Substitutions in a minibinder against a bacterial HigA2-like helix-turn-helix protein

The binder covered a surface of a bacterial HigA2-like helix-turn-helix domain-containing protein where helices and adjoining loops presented aliphatic and aromatic side chains among charged ones. All structures and binding outcomes described here were computed, and none was measured.

Target sequence: MVRKSIDRSTAAEITRGIGNVFADLGMPDAEERQTKLRLAYALNAVIDRARLSQAAAAARLGINQPKVSALRNYKLEGFSVERLMTLLNALDQDVEIVIRKKPRSRAAARISVVAA

Starting minibinder, 93 residues: SNFVPDPKKFQEHVKSYEGLSPEELVGFVVVLMQVMEEFMEPIAKGITDETIEKLEEIYELLKKDPYATKKTKKQFKKLIKELKKAFKKYKRQ

Modelled complex:
């Protein structure tokens, strides 16, 4: 019996698979919102794997503790995409940008974030 | 922006958690948290008891999820409590 299983997808496919809730709700800047969220998720995953306290994270990231709290709670309006990428660099994470041609089957090009 | 999300679409997304892998569930929860954080009051005014029940079910799954961090579990629980409180204030049935 085949369990209702779809092969377990990569992180990028998982986020594409559930779609963009911000876009579905018709929110402005939906793609930017989703990109920030994915980058913040990657940052928070690194913070948790390293078991950094909020104070230690602030020191490593070079931001104050209220900003760390905002990051930890996904209050991201005070962060740009560029800033989130440099914060990943501060945690010794390389950020690679891969540009591919949109397949003809899709009406619009997208921005994706994939954690390795 | 003056955008106010449609709580019925939020409800539809909340109901779509079944069958998600543990990694997919964490990503899904993070999206739900962002929407609740930004739009607590509009969402609370238009959801139903079922939406709350489904969020609580998602939280029980998240507690067991090996990819979910303690911080994520704590924040999601906090947001569900806040939503329940707001929902009770605006409940019309």
């Amino acid at each position: 019996m085949v369990r209702k299983s779809i092969d377990r997808s990569t992180a990028a496919e998982i986020t594409r698979g559930i779609g963009n809730v911000f876009a579905d709700l018709g929110m402005p800047d939906a793609e930017e919102r989703q990109t920030k969220l994915r980058l913040a998720y990657a940052l928070n995953a690194v913070i948790d794997r390293a078991r950094l306290s909020q104070a230690a994270a602030a020191a490593r990231l070079g931001i104050n503790q209220p900003k760390v709290s905002a990051l930890r709670n996904y209050k991201l309006e005070g962060f740009s995409v560029e800033r989130l990428m440099t914060l990943l660099n501060a945690l010794d994470q390389d950020v690679e940008i891969v540009i591919r041609k949109k397949p003809r089957s899709r009406a619009a090009a997208r921005i994706s974030v994939v954690a390795a | 922006s003056n955008f106010v999300p449609d709580p019925k679409k939020f409800q539809e997304h909340v109901k779509s958690y079944e069958g998600l892998s543990p990694e997919e569930l964490v990503g899904f929860v993070v999206v739900l948290m962002q929407v609740m954080e930004e739009f607590m009051e509009p969402i609370a005014k238009g959801i139903t008891d079922e939406t709350i029940e489904k969020l609580e079910e998602i939280y029980e799954l998240l507690k067991k999820d090996p990819y979910a961090t303690k911080k994520t579990k704590k924040q999601f629980k906090k947001l569900i409590k806040e939503l329940k409180k707001a929902f009770k204030k605006y409940k019309r049935q």

Round 1 tested E24D in binder helix 2, where Glu24 grazed target Arg8 and Ile14. Predicted binding was essentially unchanged, and the starting design was retained. Asp24 brushed target Ile18 and Arg38, suggesting that neither acid reached far enough into the interface to matter.

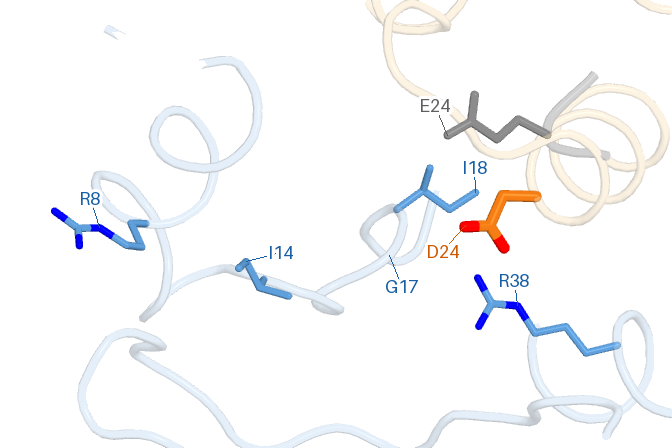
E24D is shown with the old side chain in gray, the new one in orange, and target Arg8, Ile14, Gly17, Ile18 and Arg38 in blue. Dashes in these pictures mark polar contacts in a single prediction; some don't hold up in repeat predictions, and the text doesn't count them.

Round 2 introduced H13V in helix 1. Binder His13 had rested against target Val21 and Asp24, hydrogen bonding to the latter. Relative to the starting design, H13V was predicted to bind better, and it was carried forward. Val13 lay against target Val21 and Leu25, and binder Phe28 also met Val21, while binder Phe3 and Pro5 lost target Leu25 and binder Gln34 lost target Leu37. An aliphatic side chain probably suited this nonpolar patch well enough to outweigh the lost hydrogen bond.

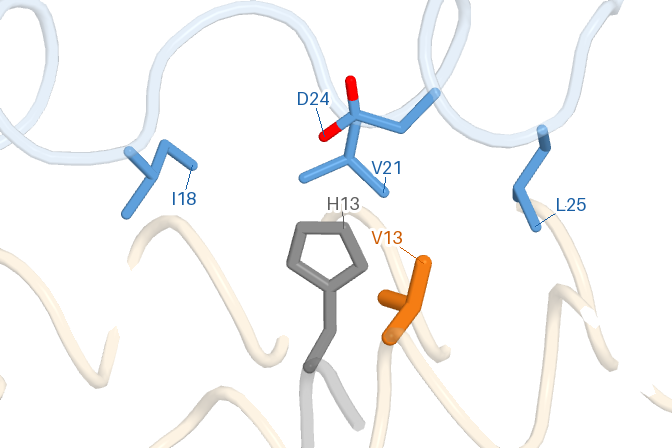
H13V is shown with target Ile18, Val21, Asp24 and Leu25.

In round 3, V13L lengthened the binder side chain touching target Val21 and Leu25. The substitution appeared neutral in the prediction, so valine stayed. Leucine kept both partners, although binder Phe28 lost target Val21. The patch seemed to accept either aliphatic residue.

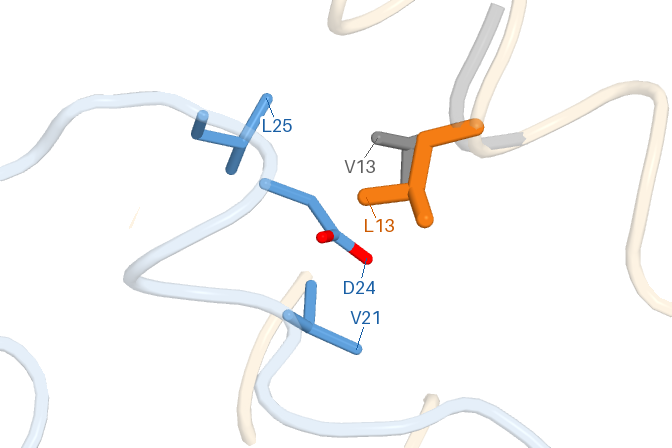
V13L is shown with target Val21, Asp24 and Leu25.

Round 4 made V31E in helix 2, where binder Val31 sat against target Val21 and Phe22. The computed outcome was strongly positive for binding, and the variant became the best design so far. In a shifted pose, Glu31 contacted target Val21, Phe22, Gln34 and Leu37, hydrogen bonded to that glutamine and the Val21 backbone, and formed a salt bridge with target Arg38. Binder Val30 and Gln34 regained target Tyr41 and Leu37, respectively, and binder Tyr67 made a backbone hydrogen bond with Tyr41. Glutamate probably preserved nonpolar packing through its methylene groups while its carboxylate reached polar partners that valine could not satisfy.

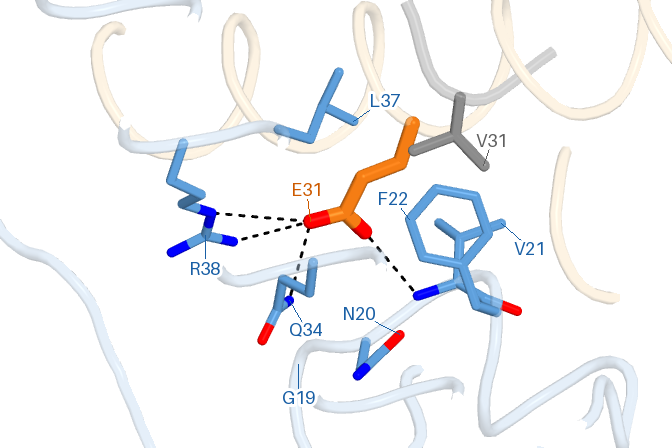
V31E is shown with target Val21, Phe22, Gln34, Leu37 and Arg38.

Round 5 examined S16G in helix 1, where binder Ser16 lightly touched target Thr15 and Arg16. In modelled binding the variant was about unchanged, and it was not kept. Gly16 only skimmed Thr15, so the serine hydroxyl had probably contributed little.

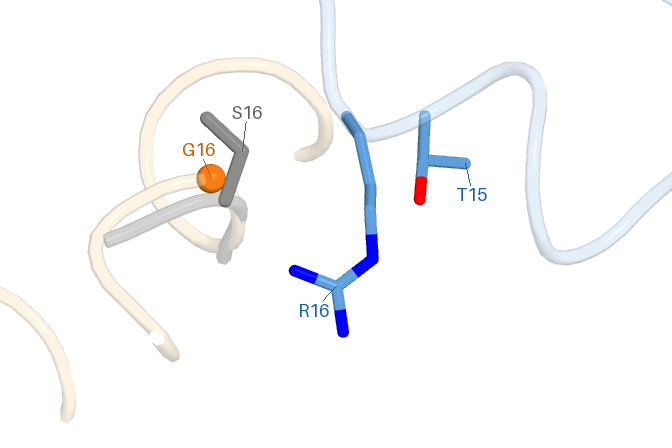
S16G is shown with target Thr15 and Arg16.

Round 6 applied F3Y to a binder loop residue lying along target Gly26, Met27 and Pro28. Relative to the best design so far, F3Y was expected to bind about the same, and Phe3 remained. Tyr3 kept those contacts and added packing and a backbone hydrogen bond at target Leu25. The new bond may merely have repaid the cost of taking the hydroxyl out of water.

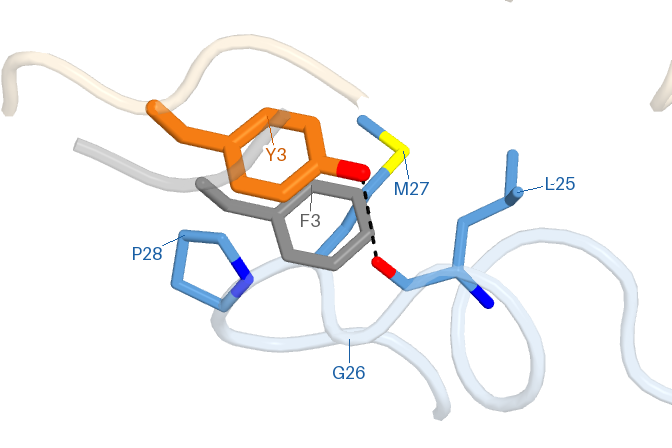
F3Y is shown with target Leu25, Gly26, Met27 and Pro28.

Round 7 combined G27L+V30L in helix 2. Binder Gly27 had no stable target contact, while Val30 touched target Leu37 and Tyr41. The pair appeared to boost predicted binding and was carried forward. The pose shifted, with Leu27 against target Tyr41 and Leu30 spanning target Leu37, Tyr41 and Tyr74. Binder Leu20 met target Gly17, and binder Glu23 packed against and hydrogen bonded to Tyr41. Binder Glu31 lost its salt bridge to target Arg38 and its packing against target Gln34, and the hydrogen bond from binder Tyr67 disappeared. Fuller nonpolar coverage around Tyr41 plausibly explained the gain, although neither leucine could be credited alone.

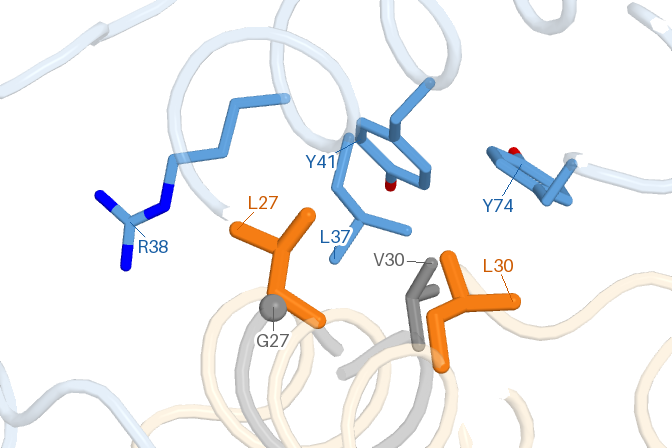
G27L+V30L is shown with target Leu37, Arg38, Tyr41 and Tyr74.

Round 8 tested F3L+L30D. Binder Phe3 had covered target Gly26, Met27 and Pro28, and Leu30 had covered target Leu37, Tyr41 and Tyr74. Predicted binding was impaired, and the pair was dropped. Leu3 retained only Pro28, and Asp30 only Leu37. Binder Val13 lost target Asp24, while binder Pro5, Glu31 and Lys71 gained packing against target Leu25, Gln34 and Asn73, respectively. A short, charged side chain in a hydrophobic patch was a likely cost, but removing the ring at position 3 may also have contributed.

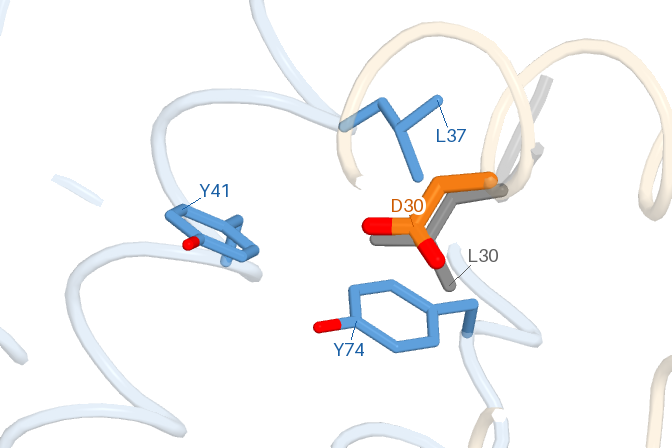
L30D is shown with target Leu37, Tyr41 and Tyr74.

In round 9, L27M+L30V replaced both binder leucines on target Tyr41, of which Leu30 also reached target Leu37 and Tyr74. Relative to the best design so far, the variant was predicted to bind far worse, and the leucines stayed. Met27 touched target Arg38 and Tyr41, while Val30 kept Leu37 and Tyr41 but fell short of Tyr74. Binder Glu23 lost its hydrogen bond to Tyr41 as binder Tyr67 regained one. Binder Leu20 left target Gly17, and binder Val13 traded target Asp24 for Leu25. The shorter valine, the more flexible methionine or both may have loosened the fit, though the contacts did not fully explain so large a loss.

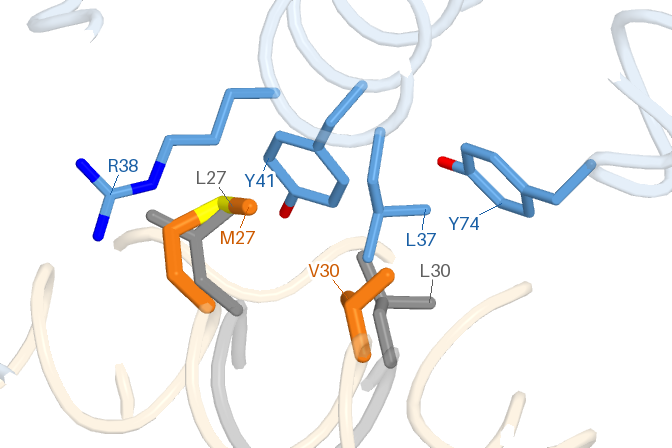
L27M+L30V is shown with target Leu37, Arg38, Tyr41 and Tyr74.

Round 10 placed E18Y in a binder loop, where Glu18 had grazed target Met1, Val2 and Arg3. The substitution appeared neutral for computed binding and was set aside. Tyr18 found no lasting partner, suggesting that the position offered a ring nothing to rest on.

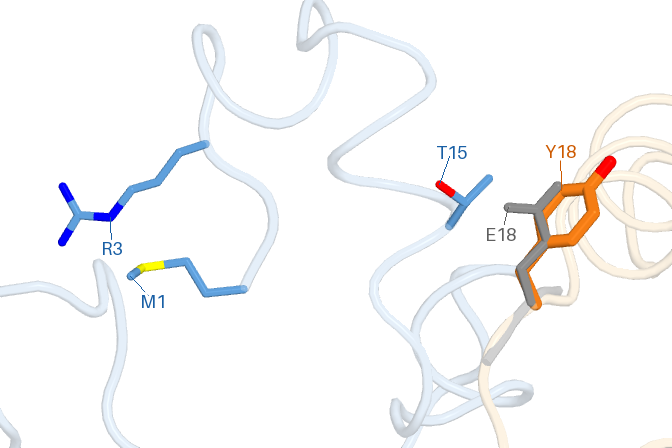
E18Y is shown with target Met1, Arg3 and Thr15.

In round 11, F3W enlarged the binder ring that lay on target Gly26, Met27 and Pro28. The computed outcome was flat for binding, and Phe3 was retained. Trp3 added target Leu25 and a hydrogen bond to the Gly26 backbone, while binder Val13 and Leu20 lost target Asp24 and Gly17, respectively. This target loop seemed to accept any of the aromatic rings tried.

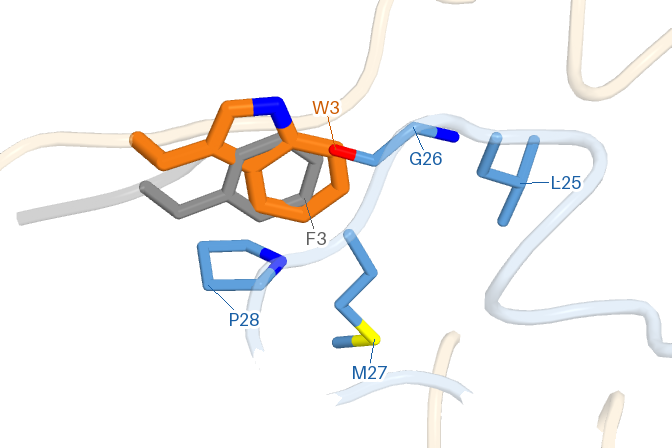
F3W is shown with target Leu25, Gly26, Met27 and Pro28.

Round 12 tested E18D+K71Q. Binder Glu18 had brushed the target's amino terminus, and Lys71, in helix 4, had hydrogen bonded to target Asn73. Predicted binding was about unchanged, and neither substitution was kept. Asp18 made no persistent contact, while Gln71 bonded to Asn73 and the backbone of target Arg72. These bonds probably gained little over bonds to water.

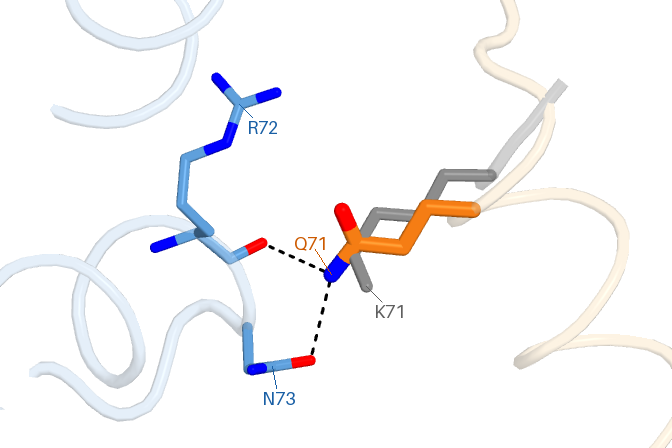
K71Q is shown with target Arg72 and Asn73.

Round 13 made E12Y in helix 1, where binder Glu12 had no regular target partner. Relative to the best design so far, E12Y was expected to bind similarly and was not adopted. Tyr12 likewise stayed unengaged, which probably explained the result, and binder Leu20 lost target Gly17 without evident cost.

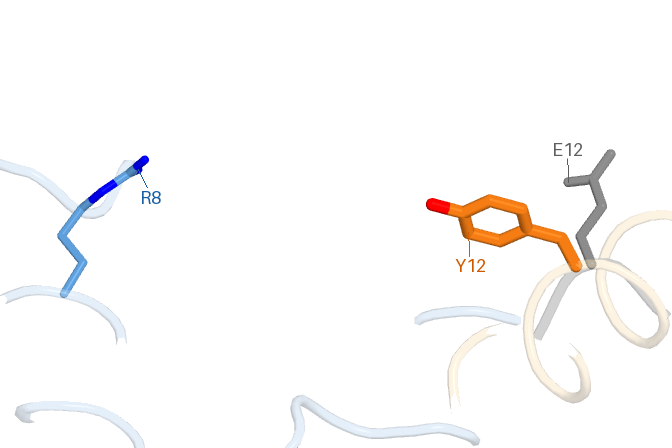
E12Y is shown with target Arg8.

In round 14, E12N+G19N changed the unengaged binder Glu12 and the loop residue Gly19, which skimmed target Met1 and Val2. The pair appeared neutral in the prediction and was left out. Neither asparagine held a target contact, suggesting that both lay outside the working interface. Elsewhere, binder Lys9 met target Leu25 and binder Leu20 left target Gly17.

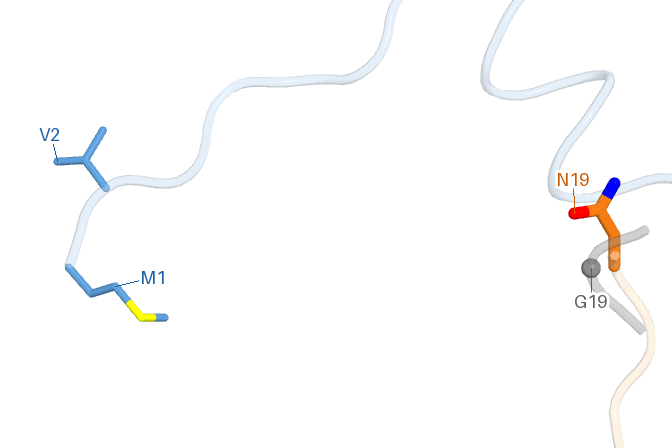
G19N is shown with target Met1 and Val2.

Round 15 introduced S1D at the binder's amino terminus, where Ser1 lightly touched target Pro28. The computed outcome was flat for binding, so serine stayed. Asp1 had no stable contact, as might be expected of a mobile chain end.

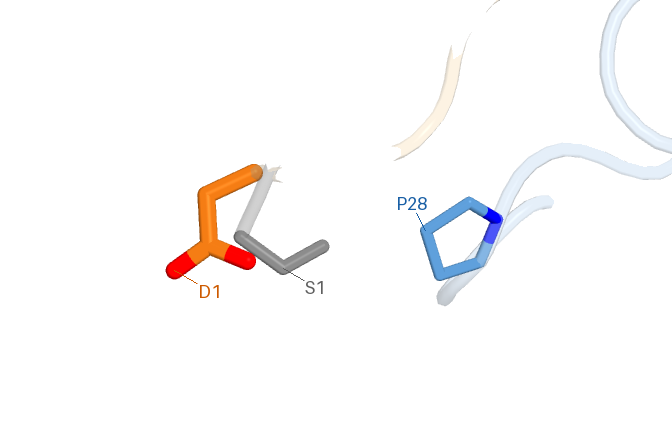
S1D is shown with target Pro28.

In round 16, K71S shortened the binder side chain that hydrogen bonded to target Asn73. Modelled binding was essentially unchanged, and lysine was retained. Ser71 made no lasting contact, but binder Gln75 bonded to Asn73 and may have compensated. Binder Leu20 again lost target Gly17.

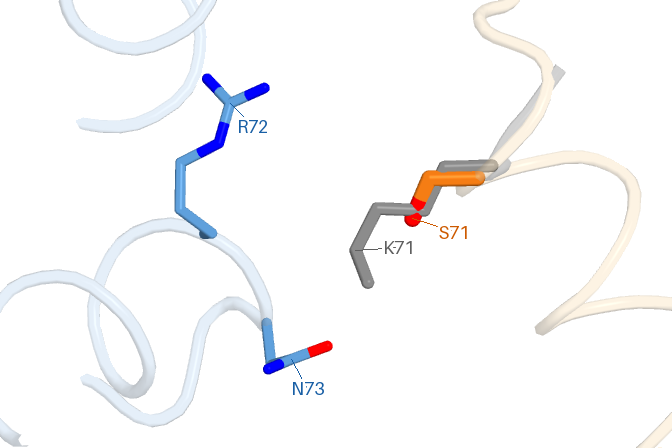
K71S is shown with target Arg72 and Asn73.

The best design overall was that of round 7, carrying H13V+G27L+V30L+V31E. It was predicted to bind far better than the starting design, and its interface was modelled with confidence.

Final sequence: SNFVPDPKKFQEVVKSYEGLSPEELVLFVLELMQVMEEFMEPIAKGITDETIEKLEEIYELLKKDPYATKKTKKQFKKLIKELKKAFKKYKRQ

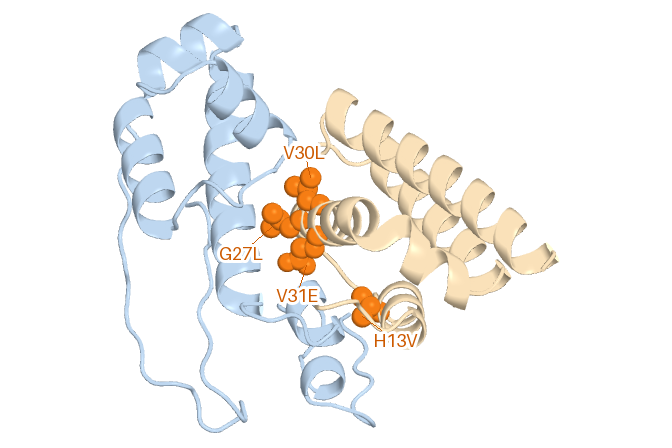
The whole final complex is shown with the target in pale blue, the binder in pale orange and the side chains that differ from the start as orange spheres.

Taken together, the predictions favored an interface carried by binder helix 2. They preferred leucines at positions 27 and 30, as a pair, over target Leu37, Tyr41 and Tyr74, with binder Glu23 hydrogen bonding to Tyr41. At position 31 they strongly preferred glutamate to valine; it packed among target Val21, Phe22 and Leu37 and bonded to the Val21 backbone and target Gln34, although its salt bridge did not persist. Binder Gln34, Val35 and Phe39 extended the packing across target Phe22, Leu25, Met27 and Leu37, and binder Glu38 paired with target Arg33, but these positions were not varied.

Outside that helix, the predictions favored valine or leucine at binder position 13, beside target Val21, and accepted phenylalanine, tyrosine or tryptophan at position 3. The substitutions tried at positions 1, 12, 16, 18, 19, 24 and 71 made little predicted difference. The combinations to avoid were F3L+L30D and, above all, L27M+L30V, both of which withdrew binder position 30 from target Tyr74.